The starting design is a 72-residue minibinder that lies against a Bacteroidales peptidyl-arginine deiminase, using its second and third helices and the acidic loop between them.

Target sequence: MITDDQTNKVYFSEYLRAYKCWKSIKEALLEHEINFEMLPGTKDIWVRDFMPIQKDVKSFIGYEYNPDYHKEEQQYITPDVHNCFEFTHNNLMIMDVIVDGGNVIKCNDKVIMTDKVFVENKEKNREFLKTILEESFGCEVVFIPWDKAEKCGHSDGMVRYVEPGHIVINNYADIDEQLREELLKVLRLHFSKISELQYGKYAQMNSWVHINFLRVGNFLLVPQIGIASDTVAIEQLKEIYRDCEVVPCEAKGIVAKGGAFNCVSWNIKE

Starting binder: MDEKMSLEEIMEYLAQMIRQMKAAGISNQDVVEAVMDEWNRLMAARSGDDDDDDDDEADEFMALLHKYLHDQ

Predicted structure:
Amino acid sequence: MITDDQTNKVYFSEYLRAYKCWKSIKEALLEHEINFEMLPGTKDIWVRDFMPIQKDVKSFIGYEYNPDYHKEEQQYITPDVHNCFEFTHNNLMIMDVIVDGGNVIKCNDKVIMTDKVFVENKEKNREFLKTILEESFGCEVVFIPWDKAEKCGHSDGMVRYVEPGHIVINNYADIDEQLREELLKVLRLHFSKISELQYGKYAQMNSWVHINFLRVGNFLLVPQIGIASDTVAIEQLKEIYRDCEVVPCEAKGIVAKGGAFNCVSWNIKE
Amino acid sequence: MDEKMSLEEIMEYLAQMIRQMKAAGISNQDVVEAVMDEWNRLMAARSGDDDDDDDDEADEFMALLHKYLHDQ
Repeated sequence: MITDDQTNKVYFSEYLRAYKCWKSIKEALLEHEINFEMLPGTKDIWVRDFMPIQKDVKSFIGYEYNPDYHKEEQQYITPDVHNCFEFTHNNLMIMDVIVDGGNVIKCNDKVIMTDKVFVENKEKNREFLKTILEESFGCEVVFIPWDKAEKCGHSDGMVRYVEPGHIVINNYADIDEQLREELLKVLRLHFSKISELQYGKYAQMNSWVHINFLRVGNFLLVPQIGIASDTVAIEQLKEIYRDCEVVPCEAKGIVAKGGAFNCVSWNIKE
Repeated sequence: MDEKMSLEEIMEYLAQMIRQMKAAGISNQDVVEAVMDEWNRLMAARSGDDDDDDDDEADEFMALLHKYLHDQ
């Protein structure tokens, strides 16, 4: 799998240009010389959730994007990724599985997903679904408990890849010790180093957002929403991602819509 | 001329622009690009530097685009 540190280009929906935070995102990307382009043919800004997963430089894994939280908003579902990006016939393979791309965290030789994927595909046998995912990705899939406080069930609000054997989880030590223990019970079987965000007295309801950063190579664009954890998150991510440029960027408008910088971006290696 | 347009005036103007470009046979992709440029120009001129936290205007503009470009 192509991990975020191997990527060198990022794509956004053309509709993201309608939102005030786009100016700040664009300025940060230009200042740090990050290559970006806009995707045509999208119907919504959440391109992470419907654009294919990059397996290697020339190979992408597609899926069925049919989120249960958009069942009455079909006009916002992008129907065909070929309208957005040129794939050769040999470079895109489609899994017969309902997935949200934000539920796929590529971790070198493993992929992390929440177990929401079993709920979204309840008509498939659990072992059969696991087999489809692992064969399609070409690696082991580690299933973690879904954070039931959030209806989308996306892992990109819970855990991120740092480097081989090293991941970071959200501030569950501040807000949900039971979920934290369940996550660590699974993740310690698969990763030798697990960093944890922890904001203590600065933790607020929307502090989850800082882990939903965009990473392209050694560049991190970290959501800032005018809350007390904004600065603390930057300091902790600099310690965890030691050789990266960790850049704060205003994100209020899109966070009000339920996502942040990972959710609105599709980064690849070209 | 130099007065800032109301949001309602902007939406009516952009709706007319979309209809005219489509009648001229311009592709949906080119319509979105041109109308998005115009939206950003008009909203920049309108911005009062006050409360802009939730981008409700952007949601209304998205609904306009869907109505005229993705209706069906």

All structures and outcomes here are computed predictions, so real binding may differ.

Both helices rest on the target's Tyr15 to Tyr19 stretch, and helix 3 also reaches Lys43, Gln75 and Tyr76. Aspartates in the binder's loop and early in helix 3 face target Lys20, Lys252 and Lys257. Each candidate mutates the working design, meaning the best binder so far, and is compared with it.

The first candidate is D52S, at a loop aspartate that only grazes target Lys20. Predicted affinity is essentially unchanged. The serine hydrogen bonds to Lys20, perhaps just making up for the lost charge, and Asp52 stays.

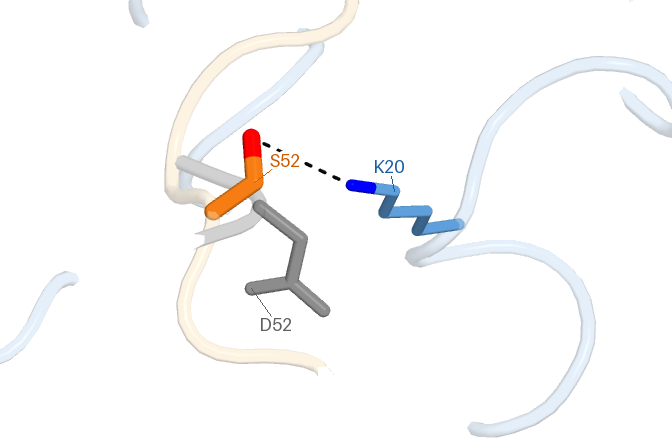
D52S beside target Lys20, with the old side chain gray, the new one orange and target residues blue. Throughout, dashed lines are the polar contacts of just the one model drawn; the description keeps to bonds found in a majority of the models.

D54G removes a loop side chain that has no lasting contact with the target. By the model, binding is about as likely as before. Gly54 brushes target Lys20, while binder Asp59 stops packing against Lys257. This side chain seems dispensable, but the mutation is not kept.

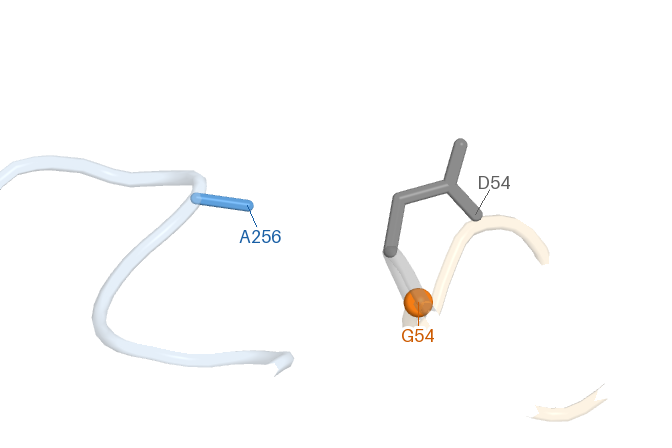
D54G, shown with target Ala256.

D37A/A58Q/D59G/L65M alters both helices. Binder Asp37 pairs with target Arg17, Ala58 rests on Ala18 and Tyr19, Asp59 bonds to Tyr19 and Lys257, and Leu65 lies against Tyr15. Predicted affinity falls sharply. The model cannot place this binder reliably, so there are no new contacts to read. Lost salt bridges, crowding at 58 and a helix-weakening glycine are all plausible causes.

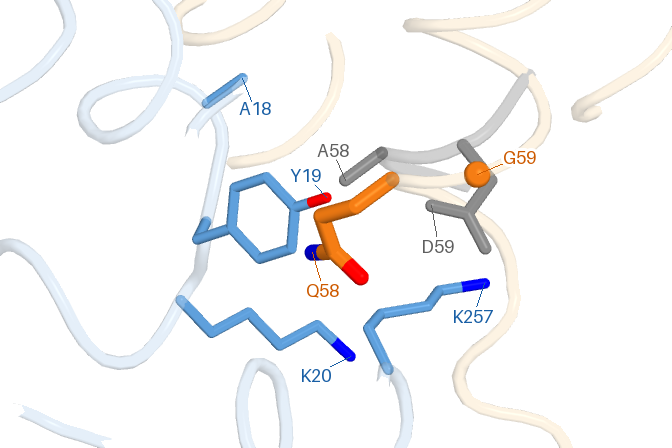
A58Q and D59G with target Ala18, Tyr19, Lys20 and Lys257.

H66N replaces a helix 3 histidine that touches target Tyr15, Gln75 and Tyr76 and hydrogen bonds to the Lys43 backbone. Predicted affinity increases, and this becomes the working design. Asn66 keeps the backbone bond, packs against Tyr15 and Lys43, and adds a hydrogen bond to Tyr15. Binder Met62 shifts from target Tyr19 toward Asp44 and Tyr76, while binder Trp39 loses its bond to the Ala18 backbone. The compact amide probably fits these polar groups better than a ring does.

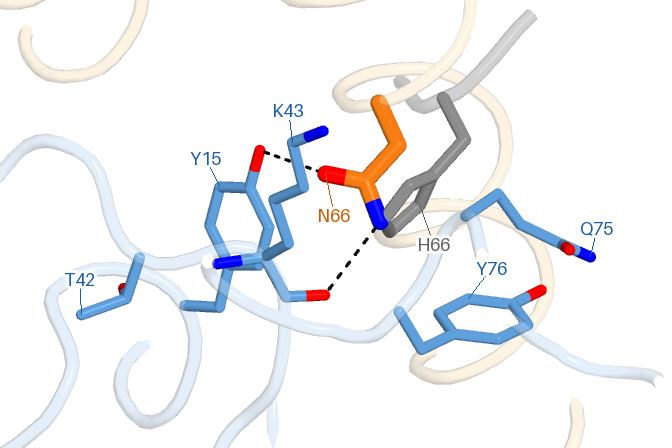
H66N among target Tyr15, Thr42, Lys43, Gln75 and Tyr76.

Next comes N40D/D52E/D55Y/D59N. Binder Asn40 in helix 2 bonds to the target's Arg17 backbone, and the Asp52 backbone bonds to Lys20. Loop Asp55 nestles among target Tyr19, Lys20 and Gly253, and Asp59 holds Tyr19 and Lys257. The candidate is far inferior by the score. Asp40 gains a salt bridge to Arg17, but Glu52 disengages, Tyr55 moves to Lys257, and Asn59 keeps only the Tyr19 bond. Removing negative charge beside the target's lysines may be the main cost.

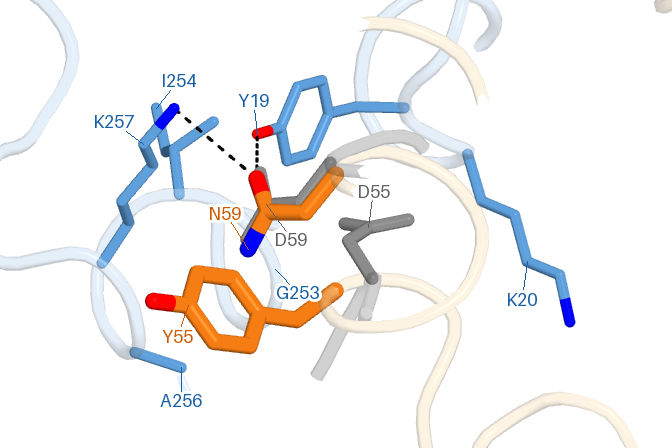
D55Y and D59N with target Tyr19, Lys20, Gly253 and Lys257.

In M36I/M62K/H70Y, the outgoing Met36 of helix 2 covers target Tyr15, Arg17 and Ala18. On helix 3, Met62 touches target Tyr15, Asp44 and Tyr76, while His70 bonds to Tyr15 and touches Gly41 and Lys43. The combination is expected to enhance affinity and is carried forward. Ile36 has the same partners as methionine, and Tyr70 keeps only Lys43. Lys62 preserves the packing and adds a salt bridge to Asp44, as suits a hydrocarbon stem with a charged tip. That is a likely source of the gain, although no candidate isolates it.

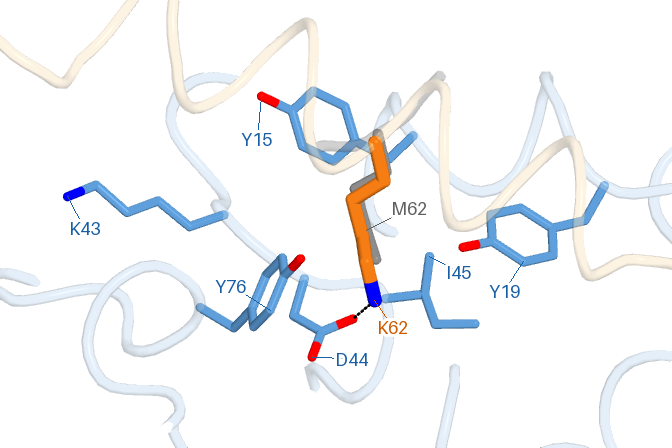
M62K with target Tyr15, Asp44, Tyr76 and their neighbors.

Q29N/E33V/W39F/D49E mostly concerns helix 2, where Gln29 leans on target Pro40, Glu33 skims Arg17 and Trp39 covers Ala18. Loop Asp49 has no steady partner. Predicted affinity rises, and all four mutations join the working design. Asn29 and Phe39 retain their packing, and Glu49 stays free. Val33 packs against target Glu14 and bonds to Arg17 through its own backbone. Binder Ile36 also reaches Glu14, Ala58 regains Ala18, and the Asp54 backbone bonds to Lys257. Replacing an acid near Glu14 with a small hydrophobic group could ease repulsion, though the credit may be shared.

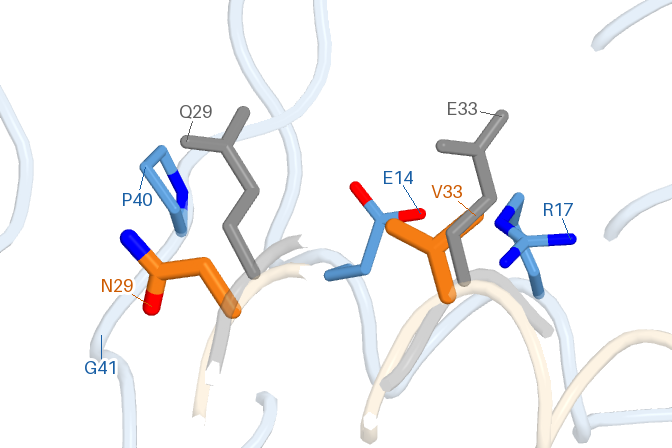
Q29N and E33V with target Glu14, Arg17, Pro40 and Gly41.

D54Q changes the loop residue whose backbone now bonds to target Lys257. Predicted affinity holds about level, so Asp54 remains. Gln54 instead bonds to the target's Ala18 backbone and lies against Lys20, while binder Ile36 loses its packing with Ala18, and Asp55 with Lys20. The gains and losses appear to cancel.

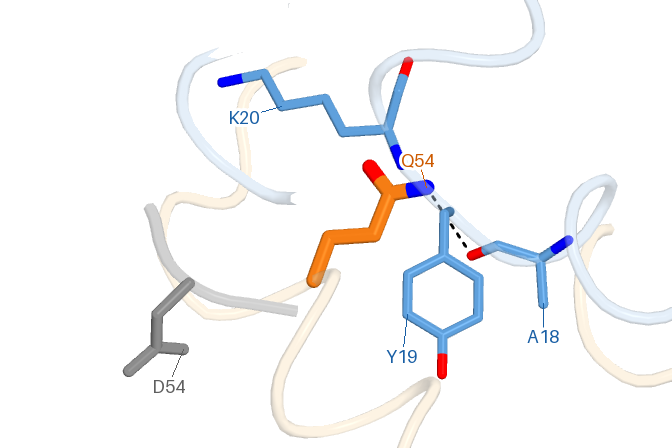
D54Q with target Ala18, Tyr19 and Lys20, the old binder overlaid on the new pose.

D53E lengthens a loop acid that forms a salt bridge with target Lys252. The score hardly separates it from the working design, which stands. Glu53 gives up Lys252 and makes only glancing contact with Lys20, suggesting that this salt bridge contributes little.

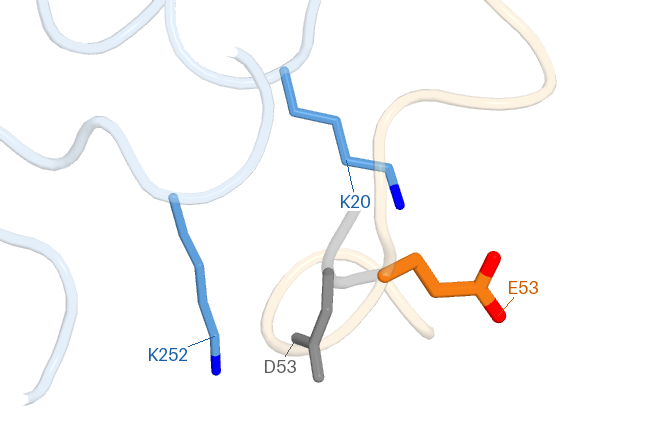
D53E with target Lys20 and Lys252.

N40E/D51E/L65R replaces the asparagine on the target's Arg17 backbone, an unengaged loop aspartate, and the leucine on target Tyr15. This candidate is much less likely to bind, by the model. No dependable pose emerges, so contacts cannot explain the result. A long, charged arginine may be a poor substitute for leucine against an aromatic ring, but losing Asn40 could matter too.

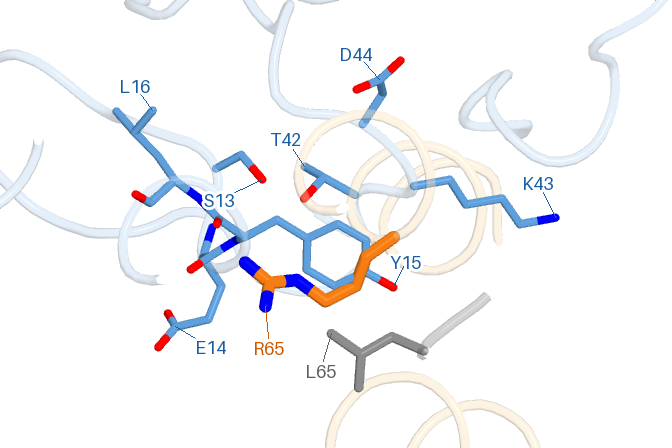
L65R overlaid on the earlier design's pose, with target Glu14, Tyr15, Lys43 and Asp44.

V33I/I36D/D37E/F39H reworks the face of helix 2. Val33 and Ile36 share target Glu14, Ile36 also covers Tyr15, Arg17 and Ala18, Asp37 pairs with Arg17, and Phe39 sits on Ala18. Predicted affinity decreases steeply. Asp36 forms a salt bridge with Arg17 and His39 stays on Ala18, but Ile33 and Glu37 make no lasting contact. Binder Asn29, Val32 and Asn40 also lose contacts. A charge in the middle of this hydrophobic face probably unseats the helix.

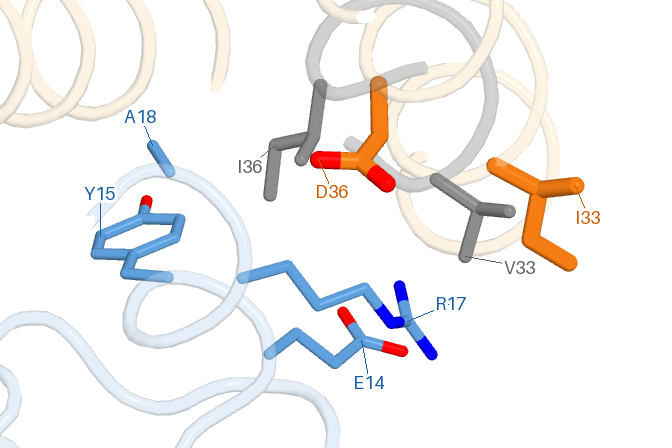
I36D and V33I with target Glu14, Tyr15, Arg17 and Ala18.

V35Q/N40F/N66H changes a helix 2 valine with no steady target contact, the asparagine on target Arg17, and the asparagine that bonds to target Tyr15 and the Lys43 and Gln75 backbones. The set is expected to reduce affinity greatly. Gln35 stays unengaged, Phe40 scarcely reaches Arg17, and His66 keeps the backbone bonds but loses Tyr15. This agrees with the earlier preference for Asn66, though phenylalanine's inability to replace the Asn40 hydrogen bond may add to the loss.

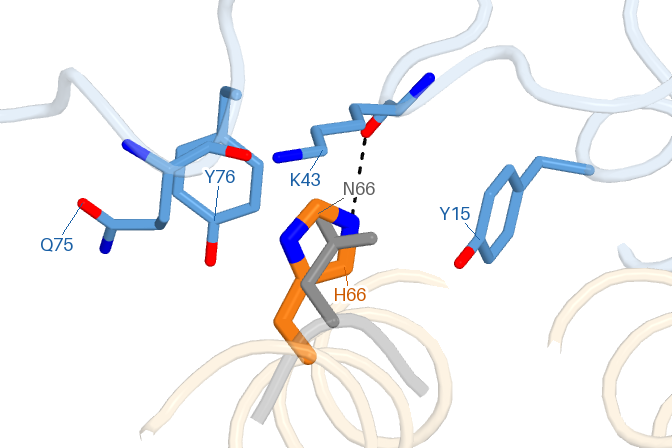
N66H with target Tyr15, Lys43, Gln75 and Tyr76.

V33L/V35A/I36M/K62R involves the unengaged Val35, the Val33 and Ile36 pair on target Glu14, and the lysine paired with target Asp44. No appreciable change in affinity is predicted, and the working design is retained. Arg62 reproduces the lysine's packing and salt bridge, so either cation seems acceptable. Ala35 remains free, Leu33 only brushes Glu14, Met36 loses it, and binder Phe61 leaves target Ala18, apparently at little net cost.

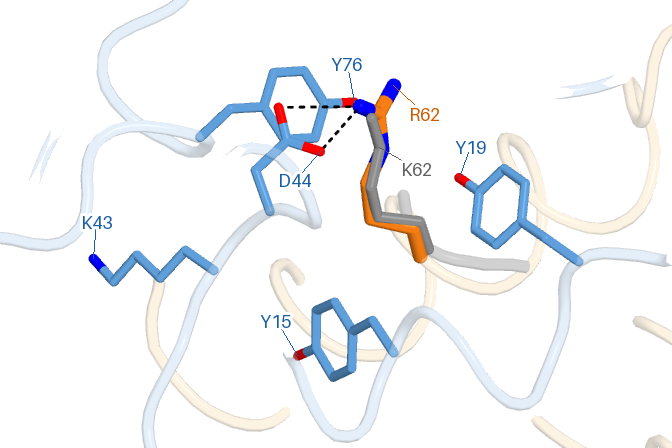
K62R with target Tyr15, Tyr19, Lys43, Asp44 and Tyr76.

With N40K/D51E/A58I/F61Y, the outgoing residues are Asn40 on target Arg17, the free Asp51, Ala58 on target Ala18 and Tyr19, and Phe61 of helix 3, also on Ala18. Predicted affinity falls a long way. Lys40 keeps the backbone bond, the Glu51 backbone bonds to target Lys20, and Tyr61 bonds to the Tyr15 backbone. However, Ile58 loses Ala18, and binder Val33, Asp54 and Asp55 lose contact with target Glu14, Lys257 and Tyr19, respectively. Extra bulk around Ala18 may disturb the fit more than the new hydrogen bonds help.

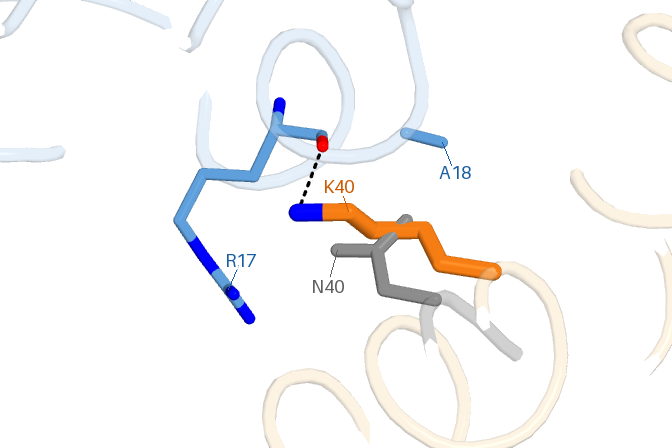
N40K with target Arg17 and Ala18.

The best design overall carries Q29N/E33V/M36I/W39F/D49E/M62K/H66N/H70Y. It is far superior to the start by the score, and its interface is predicted with confidence.

Final binder: MDEKMSLEEIMEYLAQMIRQMKAAGISNNDVVVAVIDEFNRLMAARSGEDDDDDDDEADEFKALLNKYLYDQ

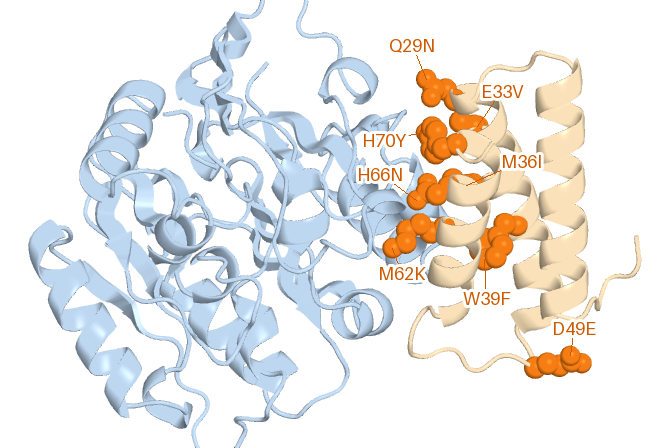
The final complex, with the target pale blue, the binder pale orange and side chains that differ from the start as orange spheres.

For this target, the predictions favor a close-fitting hydrophobic surface over Glu14, Tyr15, Ala18 and Tyr19. The binder supplies it with aliphatic side chains at 32, 33, 36 and 65, phenylalanines at 39 and 61, and a small alanine at 58. Among the surrounding polar contacts, the clearest preference is for asparagine at 66, bonding to target Tyr15 and nearby backbone. Evidence from combined mutations also supports lysine or arginine at 62 opposite target Asp44, binder Asp37 and Asn40 at target Arg17, and binder Asp55 and Asp59 toward target Tyr19, Lys20 and Lys257.

Loop positions 52 to 54 tolerate the single substitutions tried. The predictions disfavor combinations that put charge at 36 or 65, enlarge 58, remove the acids at 55 and 59, or replace Asn40, although none of those changes is tested alone.